User: What is the target, and where does the binder sit on it?

Model: It is an RNA-binding S4 domain-containing protein from unclassified Betaproteobacteria, possibly just one domain of it. The starting binder, a 91-residue miniprotein, rests its third and fourth helices against the target's C-terminal helix. All structures and binding effects here are predictions from computer models, not measurements.

User: The target sequence is: MPEKDDPRVRLDKWLYAARFYKTRTIAAQAIESGRARVDDQRVKPSYAVKAGTRITLSKDSLVWKVEVTAVSDKRGPASEAARLYRESTESAAVREEEIAKRKAVAASAPRTSGRPTKRDRRKLHSFFEKN

The starting binder is: SPELRRHRRRMQRVIREFERVGPENFDPALQLDLLQDLIDYLERVMADNARARETARALRILYNMMFNDYISSSEAIDYLRNFARVVRQML

Modelled complex:
Amino acid sequence: MPEKDDPRVRLDKWLYAARFYKTRTIAAQAIESGRARVDDQRVKPSYAVKAGTRITLSKDSLVWKVEVTAVSDKRGPASEAARLYRESTESAAVREEEIAKRKAVAASAPRTSGRPTKRDRRKLHSFFEKN
Amino acid sequence: SPELRRHRRRMQRVIREFERVGPENFDPALQLDLLQDLIDYLERVMADNARARETARALRILYNMMFNDYISSSEAIDYLRNFARVVRQML
Repeated sequence: MPEKDDPRVRLDKWLYAARFYKTRTIAAQAIESGRARVDDQRVKPSYAVKAGTRITLSKDSLVWKVEVTAVSDKRGPASEAARLYRESTESAAVREEEIAKRKAVAASAPRTSGRPTKRDRRKLHSFFEKN
Repeated sequence: SPELRRHRRRMQRVIREFERVGPENFDPALQLDLLQDLIDYLERVMADNARARETARALRILYNMMFNDYISSSEAIDYLRNFARVVRQML
């Protein structure tokens, strides 16, 4: 008998079930750090998720804005996980544009003496030696 | 003062976030926001502290490296954890 009343699925469990994070513990950490928010507000990992809940989250340095369409704490295959939420066309487009921009920057990054990382790494190294 | 205590508590939360960061939960957008908050605190609230000013300058170097994607997430995580150690001693 499936439980008809399953209203208290925690946000950390839901994010795990939706495959945004690999474990519930990682999902809880994302919520506590503000990387996953409801209506752009910080919440506790125990926040009760329901259909229509709007979640903004960061995964792999990319922003996802999704609306919950189904409540579940069961982590199934990726195709089932994708049915738990709906992502806006705008959110997906912004994310895809950012991915493309990062790939273009990485492919065309200059390899000249103007690369700031060598000098900047030396400054950080010196700072940490003193501290 | 109550405002200074609130700022300090917020910075302690930022430090905990930097301590918790790893490959599975790294988020440069969030980390950059937290970095800016910490830099602002060190430069404005601890303006008279020379170590705080030096730390803020070093944080701005990391901020720029992360913002421009000049370093990998692994490198950024290592730097964030090191800064958490340094800043915790100051708070």

Each variant is compared with the template, the best design so far. Take N to D at position 25 and I to D at position 71, loop residues that graze target I26 and R121, respectively. Is the association predicted to weaken or strengthen?

Model: Neither, so the template stays. Neither aspartate holds a contact. The pose shifts, with binder M65 gaining target P116 and L124 while binder Y70 loses target T117, changes that may offset each other.

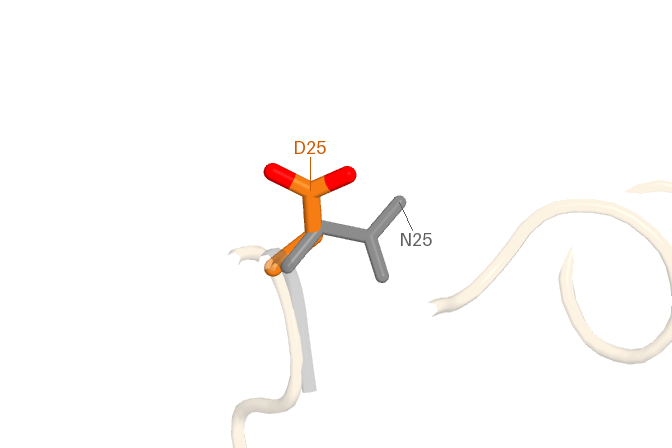
N to D at position 25, with the old binder overlaid on the new pose and no target residue near enough to draw; close-ups show old side chains gray, new ones orange and target residues blue. In every panel, a dashed line is a polar contact in that particular model; some don't hold up in repeat predictions, and the text doesn't count them.

User: Y to H at position 79 and F to L at position 83. Both old rings pack against target L124 and F128, and F83 also meets target F127. Is that a predicted gain, loss or neutral?

Model: A large loss, with no reliable pose. Both replacements are smaller and histidine is more polar, so they probably cover this hydrophobic patch less well.

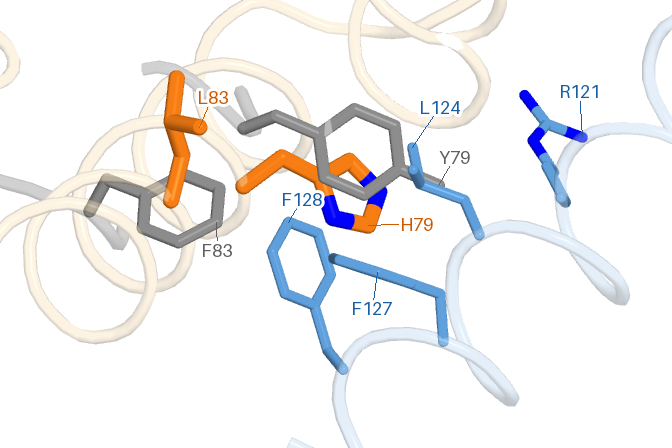
The edits at positions 79 and 83, with target R121, L124, F127 and F128.

User: E to Y at position 17, in the first helix, where the glutamate has no lasting contact. Keep or toss, by predicted binding?

Model: Either; it is about level, and the template stays. The tyrosine finds no steady partner. The pose moves, bringing binder Y63 and F67 against target R102, without evident benefit.

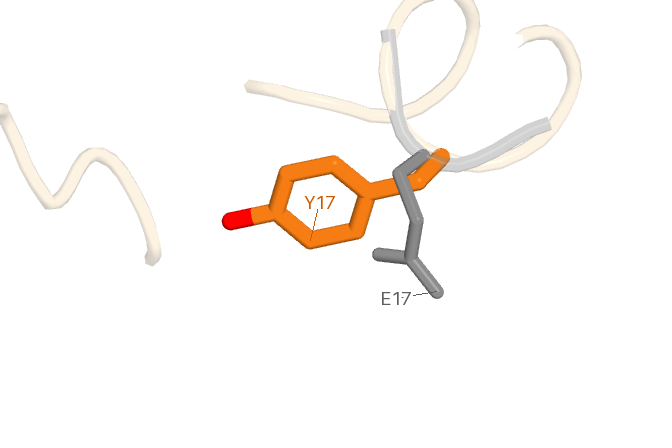
E to Y at position 17, with the old binder overlaid on the new pose and no target residue within drawing range.

User: Is F to I at position 83 alone predicted to be deleterious? That ring touches target L124, F127 and F128.

Model: Yes, deleterious, and the pose becomes uncertain. Isoleucine is hydrophobic but has less reach, which seems to matter in this template.

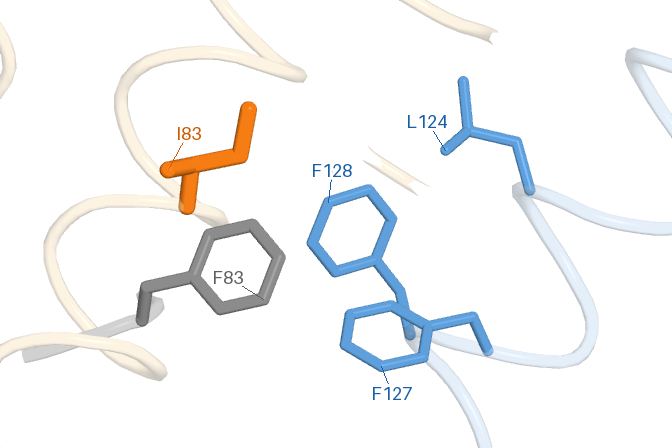
F to I at position 83, with target L124, F127 and F128.

User: What would you anticipate from D to L at position 27, R to L at 51, E to Y at 54 and E to D at 75? D27 has no steady partner, R51 hydrogen-bonds to target N131, E54 lies against target F127, and E75 forms a salt bridge with target R121.

Model: A steep predicted decline, with no dependable pose. Leucine cannot make arginine's side-chain hydrogen bond, and aspartate may be too short for the bridge, but no edit can be singled out.

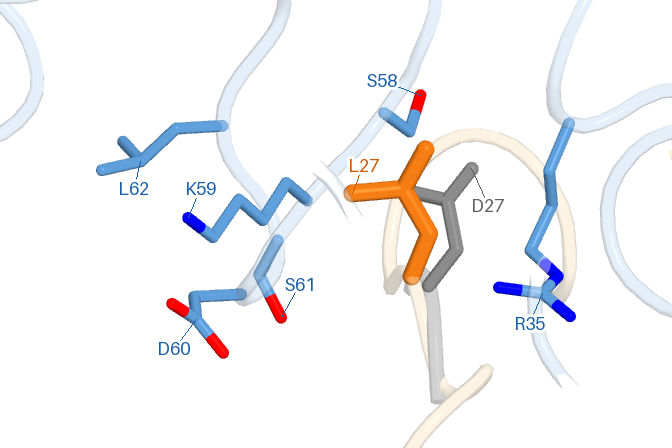
D to L at position 27, overlaid on the template's pose, with target R35 and S58 through L62.

User: Assess E to K at position 17, D to E at 27, E to L at 54 and R to Y at 85. E17 and D27 lack steady contacts, E54 touches target F127, and R85 hydrogen-bonds to the backbone of target N131.

Model: Likely to lose affinity, and the model settles on no trustworthy pose. Replacing polar residues near the target's tail may hurt, though the cause is unresolved.

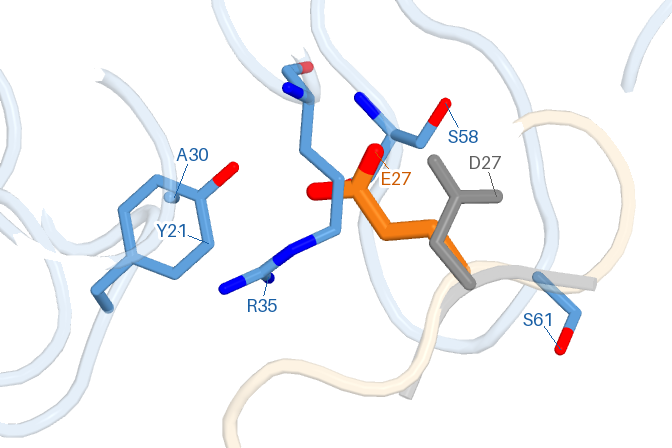
D to E at position 27, overlaid on the template's pose, with target Y21, A30, R35, S58 and S61.

User: Does E to I at position 17, replacing that unpartnered glutamate, weaken or strengthen the modelled association?

Model: It strengthens it greatly, and this becomes the template. The pose shifts and I17 packs against target Q29 and S33. Binder R13 now hydrogen-bonds to the backbone of target E32 and lies against target R42. A compact nonpolar side chain apparently lets the first helix settle onto a second patch, in the S4 domain, as neither glutamate nor the bulkier tyrosine does.

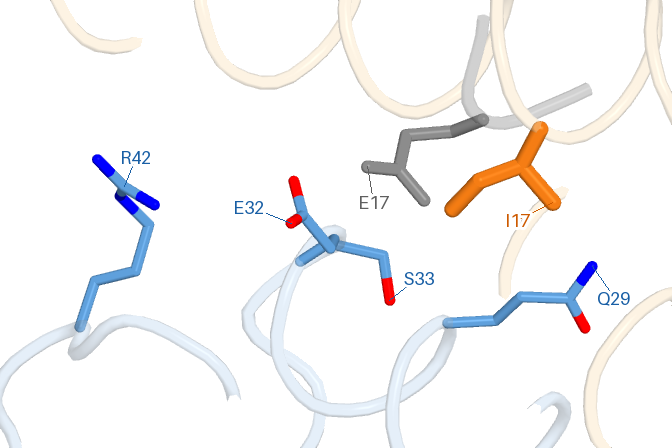
E to I at position 17, with target Q29, E32, S33 and R42.

User: N to K at position 82, where the asparagine rests on target F128. Gain, loss or neutral?

Model: A predicted loss. Lysine still touches target F128, so the local contacts don't explain it. Farther away, binder I17 loses target S33, and binder D33 trades target S61 for the backbone of target D60.

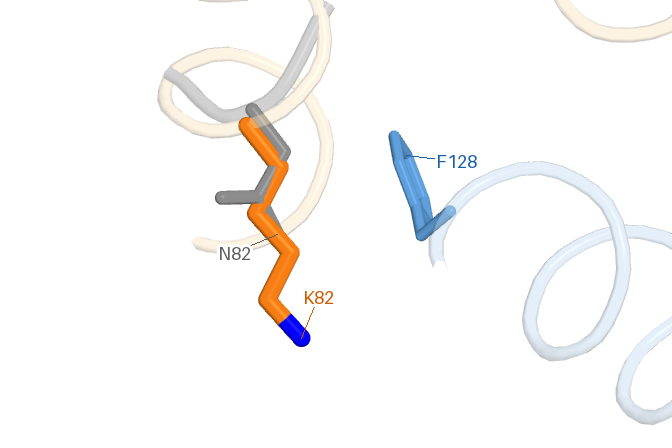
N to K at position 82, with target F128.

User: E to D at position 24, L to Q at 30, L to K at 34 and I to V at 61. E24 has no steady contact. L30 touches target Q29, A30 and R35; L34, target S33; and I61, target D120, K123 and L124. Keep or toss?

Model: Toss; predicted binding worsens sharply. D24, Q30 and K34 hold no contacts, and V61 loses target K123. The pose shifts, and binder R10 and R13 lose their hydrogen bonds to the target backbone. Making both leucines polar plausibly loosens the second patch.

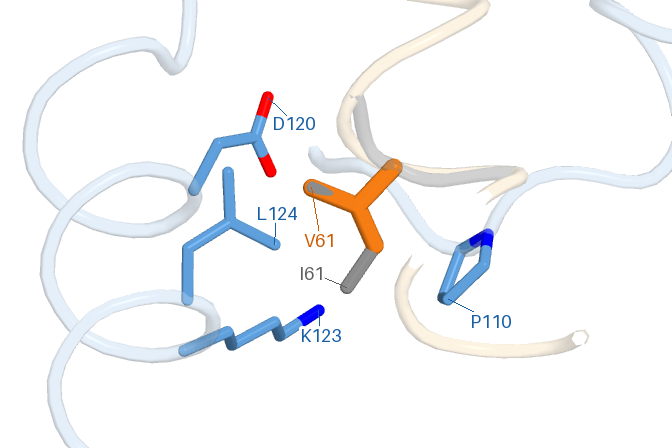
I to V at position 61, with the old binder overlaid on the new pose and target P110, D120, K123 and L124.

User: Is it deleterious to combine E to D at position 54, I to T at 61, Y to R at 70 and F to I at 83? E54 touches target F127 and pairs with target K130. I61 meets target D120, K123 and L124; Y70, target R115 through T117; and F83, target L124, F127 and F128.

Model: No, it is predicted to be advantageous, and all four edits enter the template. D54 keeps its partners, T61 retains target D120 and L124, R70 only brushes the target, and I83 keeps just target F128. Elsewhere, binder L62 reaches target L124 and binder D27 pairs with target K22. That repacking may be why I83 is tolerated here despite its earlier cost, but no edit earns individual credit.

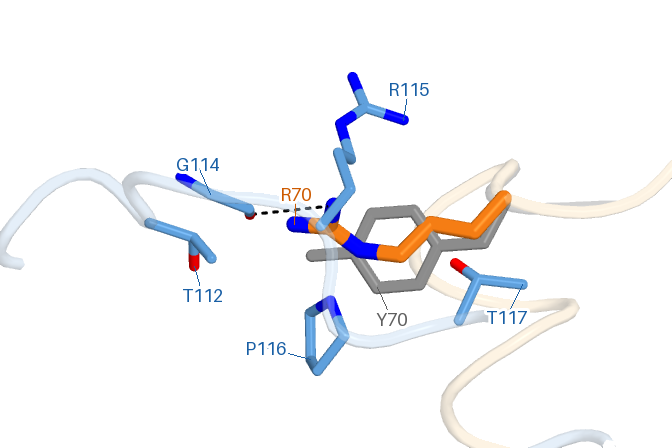
Y to R at position 70, with target T112 and G114 through T117.

User: What about L to I at position 34, R to M at 51, T to I at 55 and R to E at 70? L34 touches target S33, R51 bonds to target N131, T55 rests on target F127, and R70 skims the stretch around target T117.

Model: I would anticipate a large decline. I34 and I55 keep their packing, but M51 only leans on target N131. E70 makes a backbone hydrogen bond to target R121, yet sits near the like-charged target D120. That repulsion may contribute, as may the lost salt bridges from binder D27 and D33 to target K22 and R35.

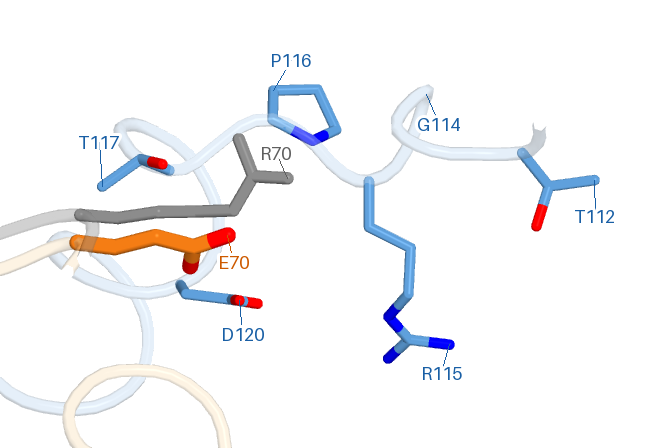
R to E at position 70, with target T112, G114 through T117, and D120.

User: Assess L to I at position 30, A to V at 58, L to V at 62 and V to W at 86. L30 touches target Q29 and A30; A58, target F127; L62, target L124; and V86, target F127, F128 and N131.

Model: Likely to lose much affinity. I30 moves to target Y21, I26 and K59, V58 adds target L124 and F128, and V62 and W86 keep the old partners. Binder R51 loses its bond to target N131, and binder D54 leaves target F127. Extra bulk at 58 and 86 may crowd the target's helix.

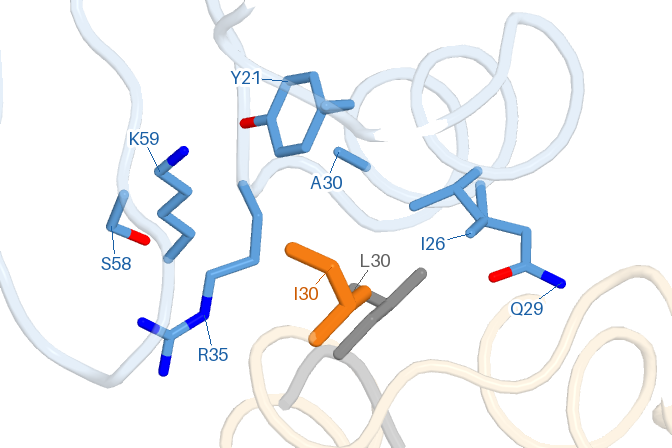
L to I at position 30, with target Y21, I26, Q29, A30, R35, S58 and K59.

User: R to Q at position 10. The arginine hydrogen-bonds to the backbone of target S33 and sits near the positive target R35 and R37. Weaker or stronger?

Model: Weaker, in the prediction. Glutamine keeps the bond and removes the like-charge pairing, but binder R13 loses its bond to target E32 and binder D27 its bridge to target K22. Arginine may help hold the broader arrangement.

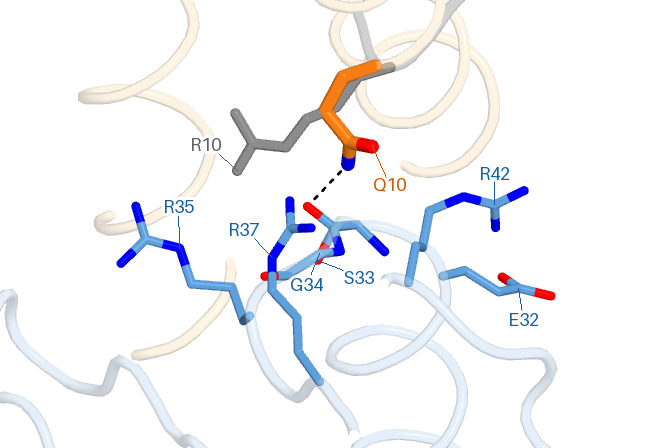
R to Q at position 10, with target E32 through R35, R37 and R42.

User: Label A to S at position 29 with N to K at position 82. A29 has no steady contact, and N82 touches target F128.

Model: A predicted gain, and both edits join the template. The new serine hydroxyl hydrogen-bonds to target D60, while K82 stays on target F128. Serine is the likelier contributor, since the lysine alone hurt an earlier template, but it is not tested separately.

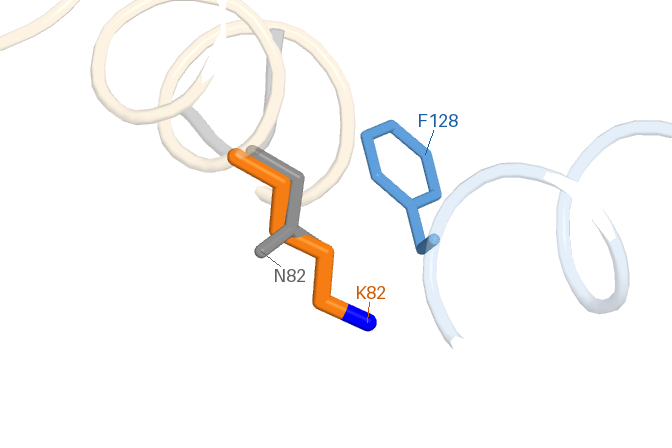
N to K at position 82, shown beside target F128.

User: R to A at position 51, where the arginine bonds to target N131. Keep or toss?

Model: Either; predicted binding is essentially unaffected, and the template stays. Alanine makes no steady contact, so this bond to the target's last residue appears dispensable here.

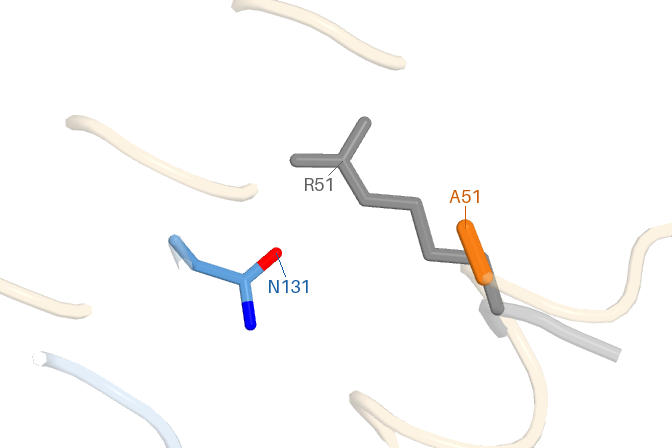
R to A at position 51, with target N131.

User: Is R to Y at position 70 with K to N at 82 deleterious? R70 grazes target S113, G114, T117 and R121, and K82 touches target F128.

Model: No, it is predicted to be neutral, leaving the template unchanged. Y70 packs on target G114 through P116, and N82 on target F128. Unless their effects cancel, neither position is decisive.

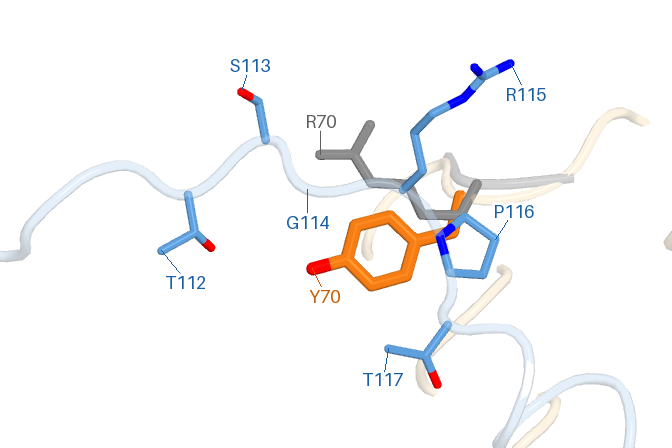
R to Y at position 70, with target T112 through T117.

User: What would you anticipate from N to D at position 25 and R to A at 70? N25 brushes target T25, I26 and Q29, and R70 has those same light contacts.

Model: Essentially no predicted change, so the template holds. D25 hydrogen-bonds to target T23 and packs on target T25, while A70 grazes target T117 and R121. These loop contacts seem to count for little.

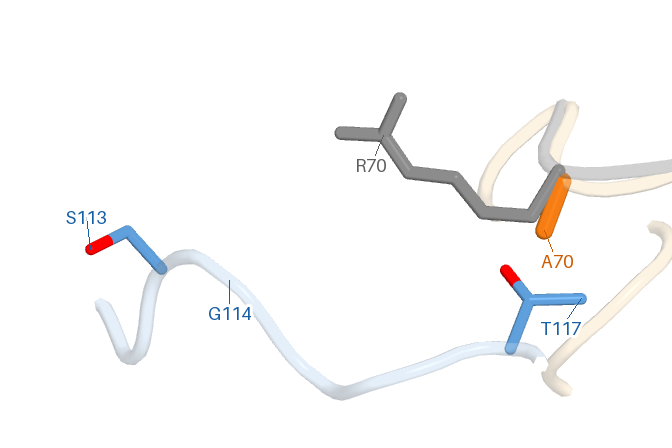
R to A at position 70, with target S113, G114 and T117.

User: Assess L to K at position 34 and D to W at 37. L34 packs on target S33, and D37 forms a salt bridge with target R35.

Model: Likely to lose affinity heavily. Neither replacement holds a contact, and binder R10 comes off target S33. The variant removes a nonpolar contact and an acidic partner while adding positive charge to a binder face that meets target arginines, which probably undoes this patch.

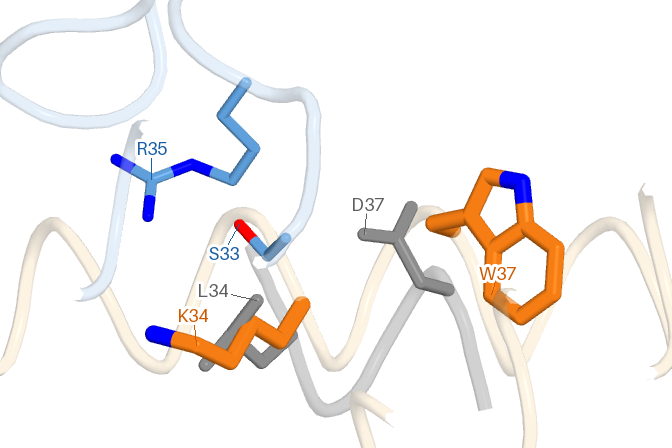
The edits at positions 34 and 37, with target S33 and R35.

User: I to E at position 17, S to A at 29, R to M at 51 and D to E at 54. I17 touches target Q29, S29 bonds to target D60, R51 bonds to target N131, and D54 meets target F127 and K130. Weaker or stronger?

Model: Predicted to be much weaker, with no credible pose, so the template stands. Losing I17 is the leading suspect, given its large effect alone, though losing the serine's bond may add to it.

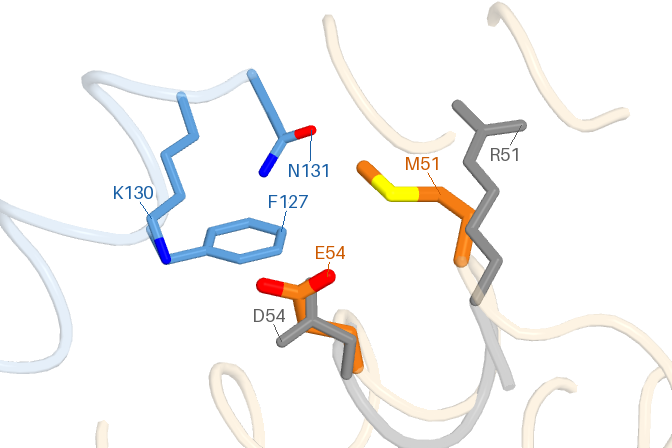
D to E at position 54 and R to M at 51, with target F127, K130 and N131.

User: Which design is best overall?

Model: The one carrying I17, S29, D54, T61, R70, K82 and I83. It has a confidently modelled interface and is predicted to bind far better than the start.

Its sequence is: SPELRRHRRRMQRVIRIFERVGPENFDPSLQLDLLQDLIDYLERVMADNARARDTARALRTLYNMMFNDRISSSEAIDYLRKIARVVRQML

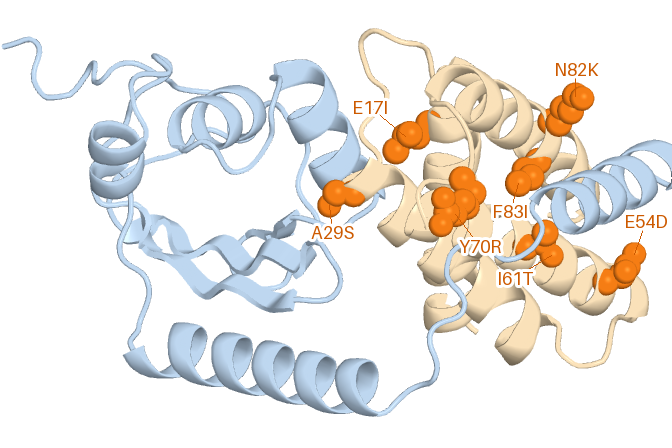
The final complex, with the target pale blue, the binder pale orange and side chains that differ from the start as orange spheres.

User: What does this target want from a binder?

Model: The predictions favor covering two patches. On the C-terminal helix, target L124, F127 and F128 suit nonpolar packing from binder A58, L62, M65, Y79, I83 and V86, flanked by acids at 54 and 75 that pair with target K130 and R121. The best size at 83 depends on context.

On the S4 domain, they most clearly favor isoleucine at binder position 17, against target Q29. Around it sit leucines at 30 and 34, arginines at 10 and 13 bonding to the target backbone, aspartates at 33 and 37 facing target R35, and serine at 29 bonding to target D60.

Binder positions 25 and 51 look tolerant, and 70 accepts tyrosine, arginine or alanine. The predictions argue against glutamine at 10 and, less certainly because the edits come in groups, against polar residues at 30 and 34, losing the acid at 37, shrinking 79 and 83 together, extra bulk at 58 and 86, and glutamate at 70.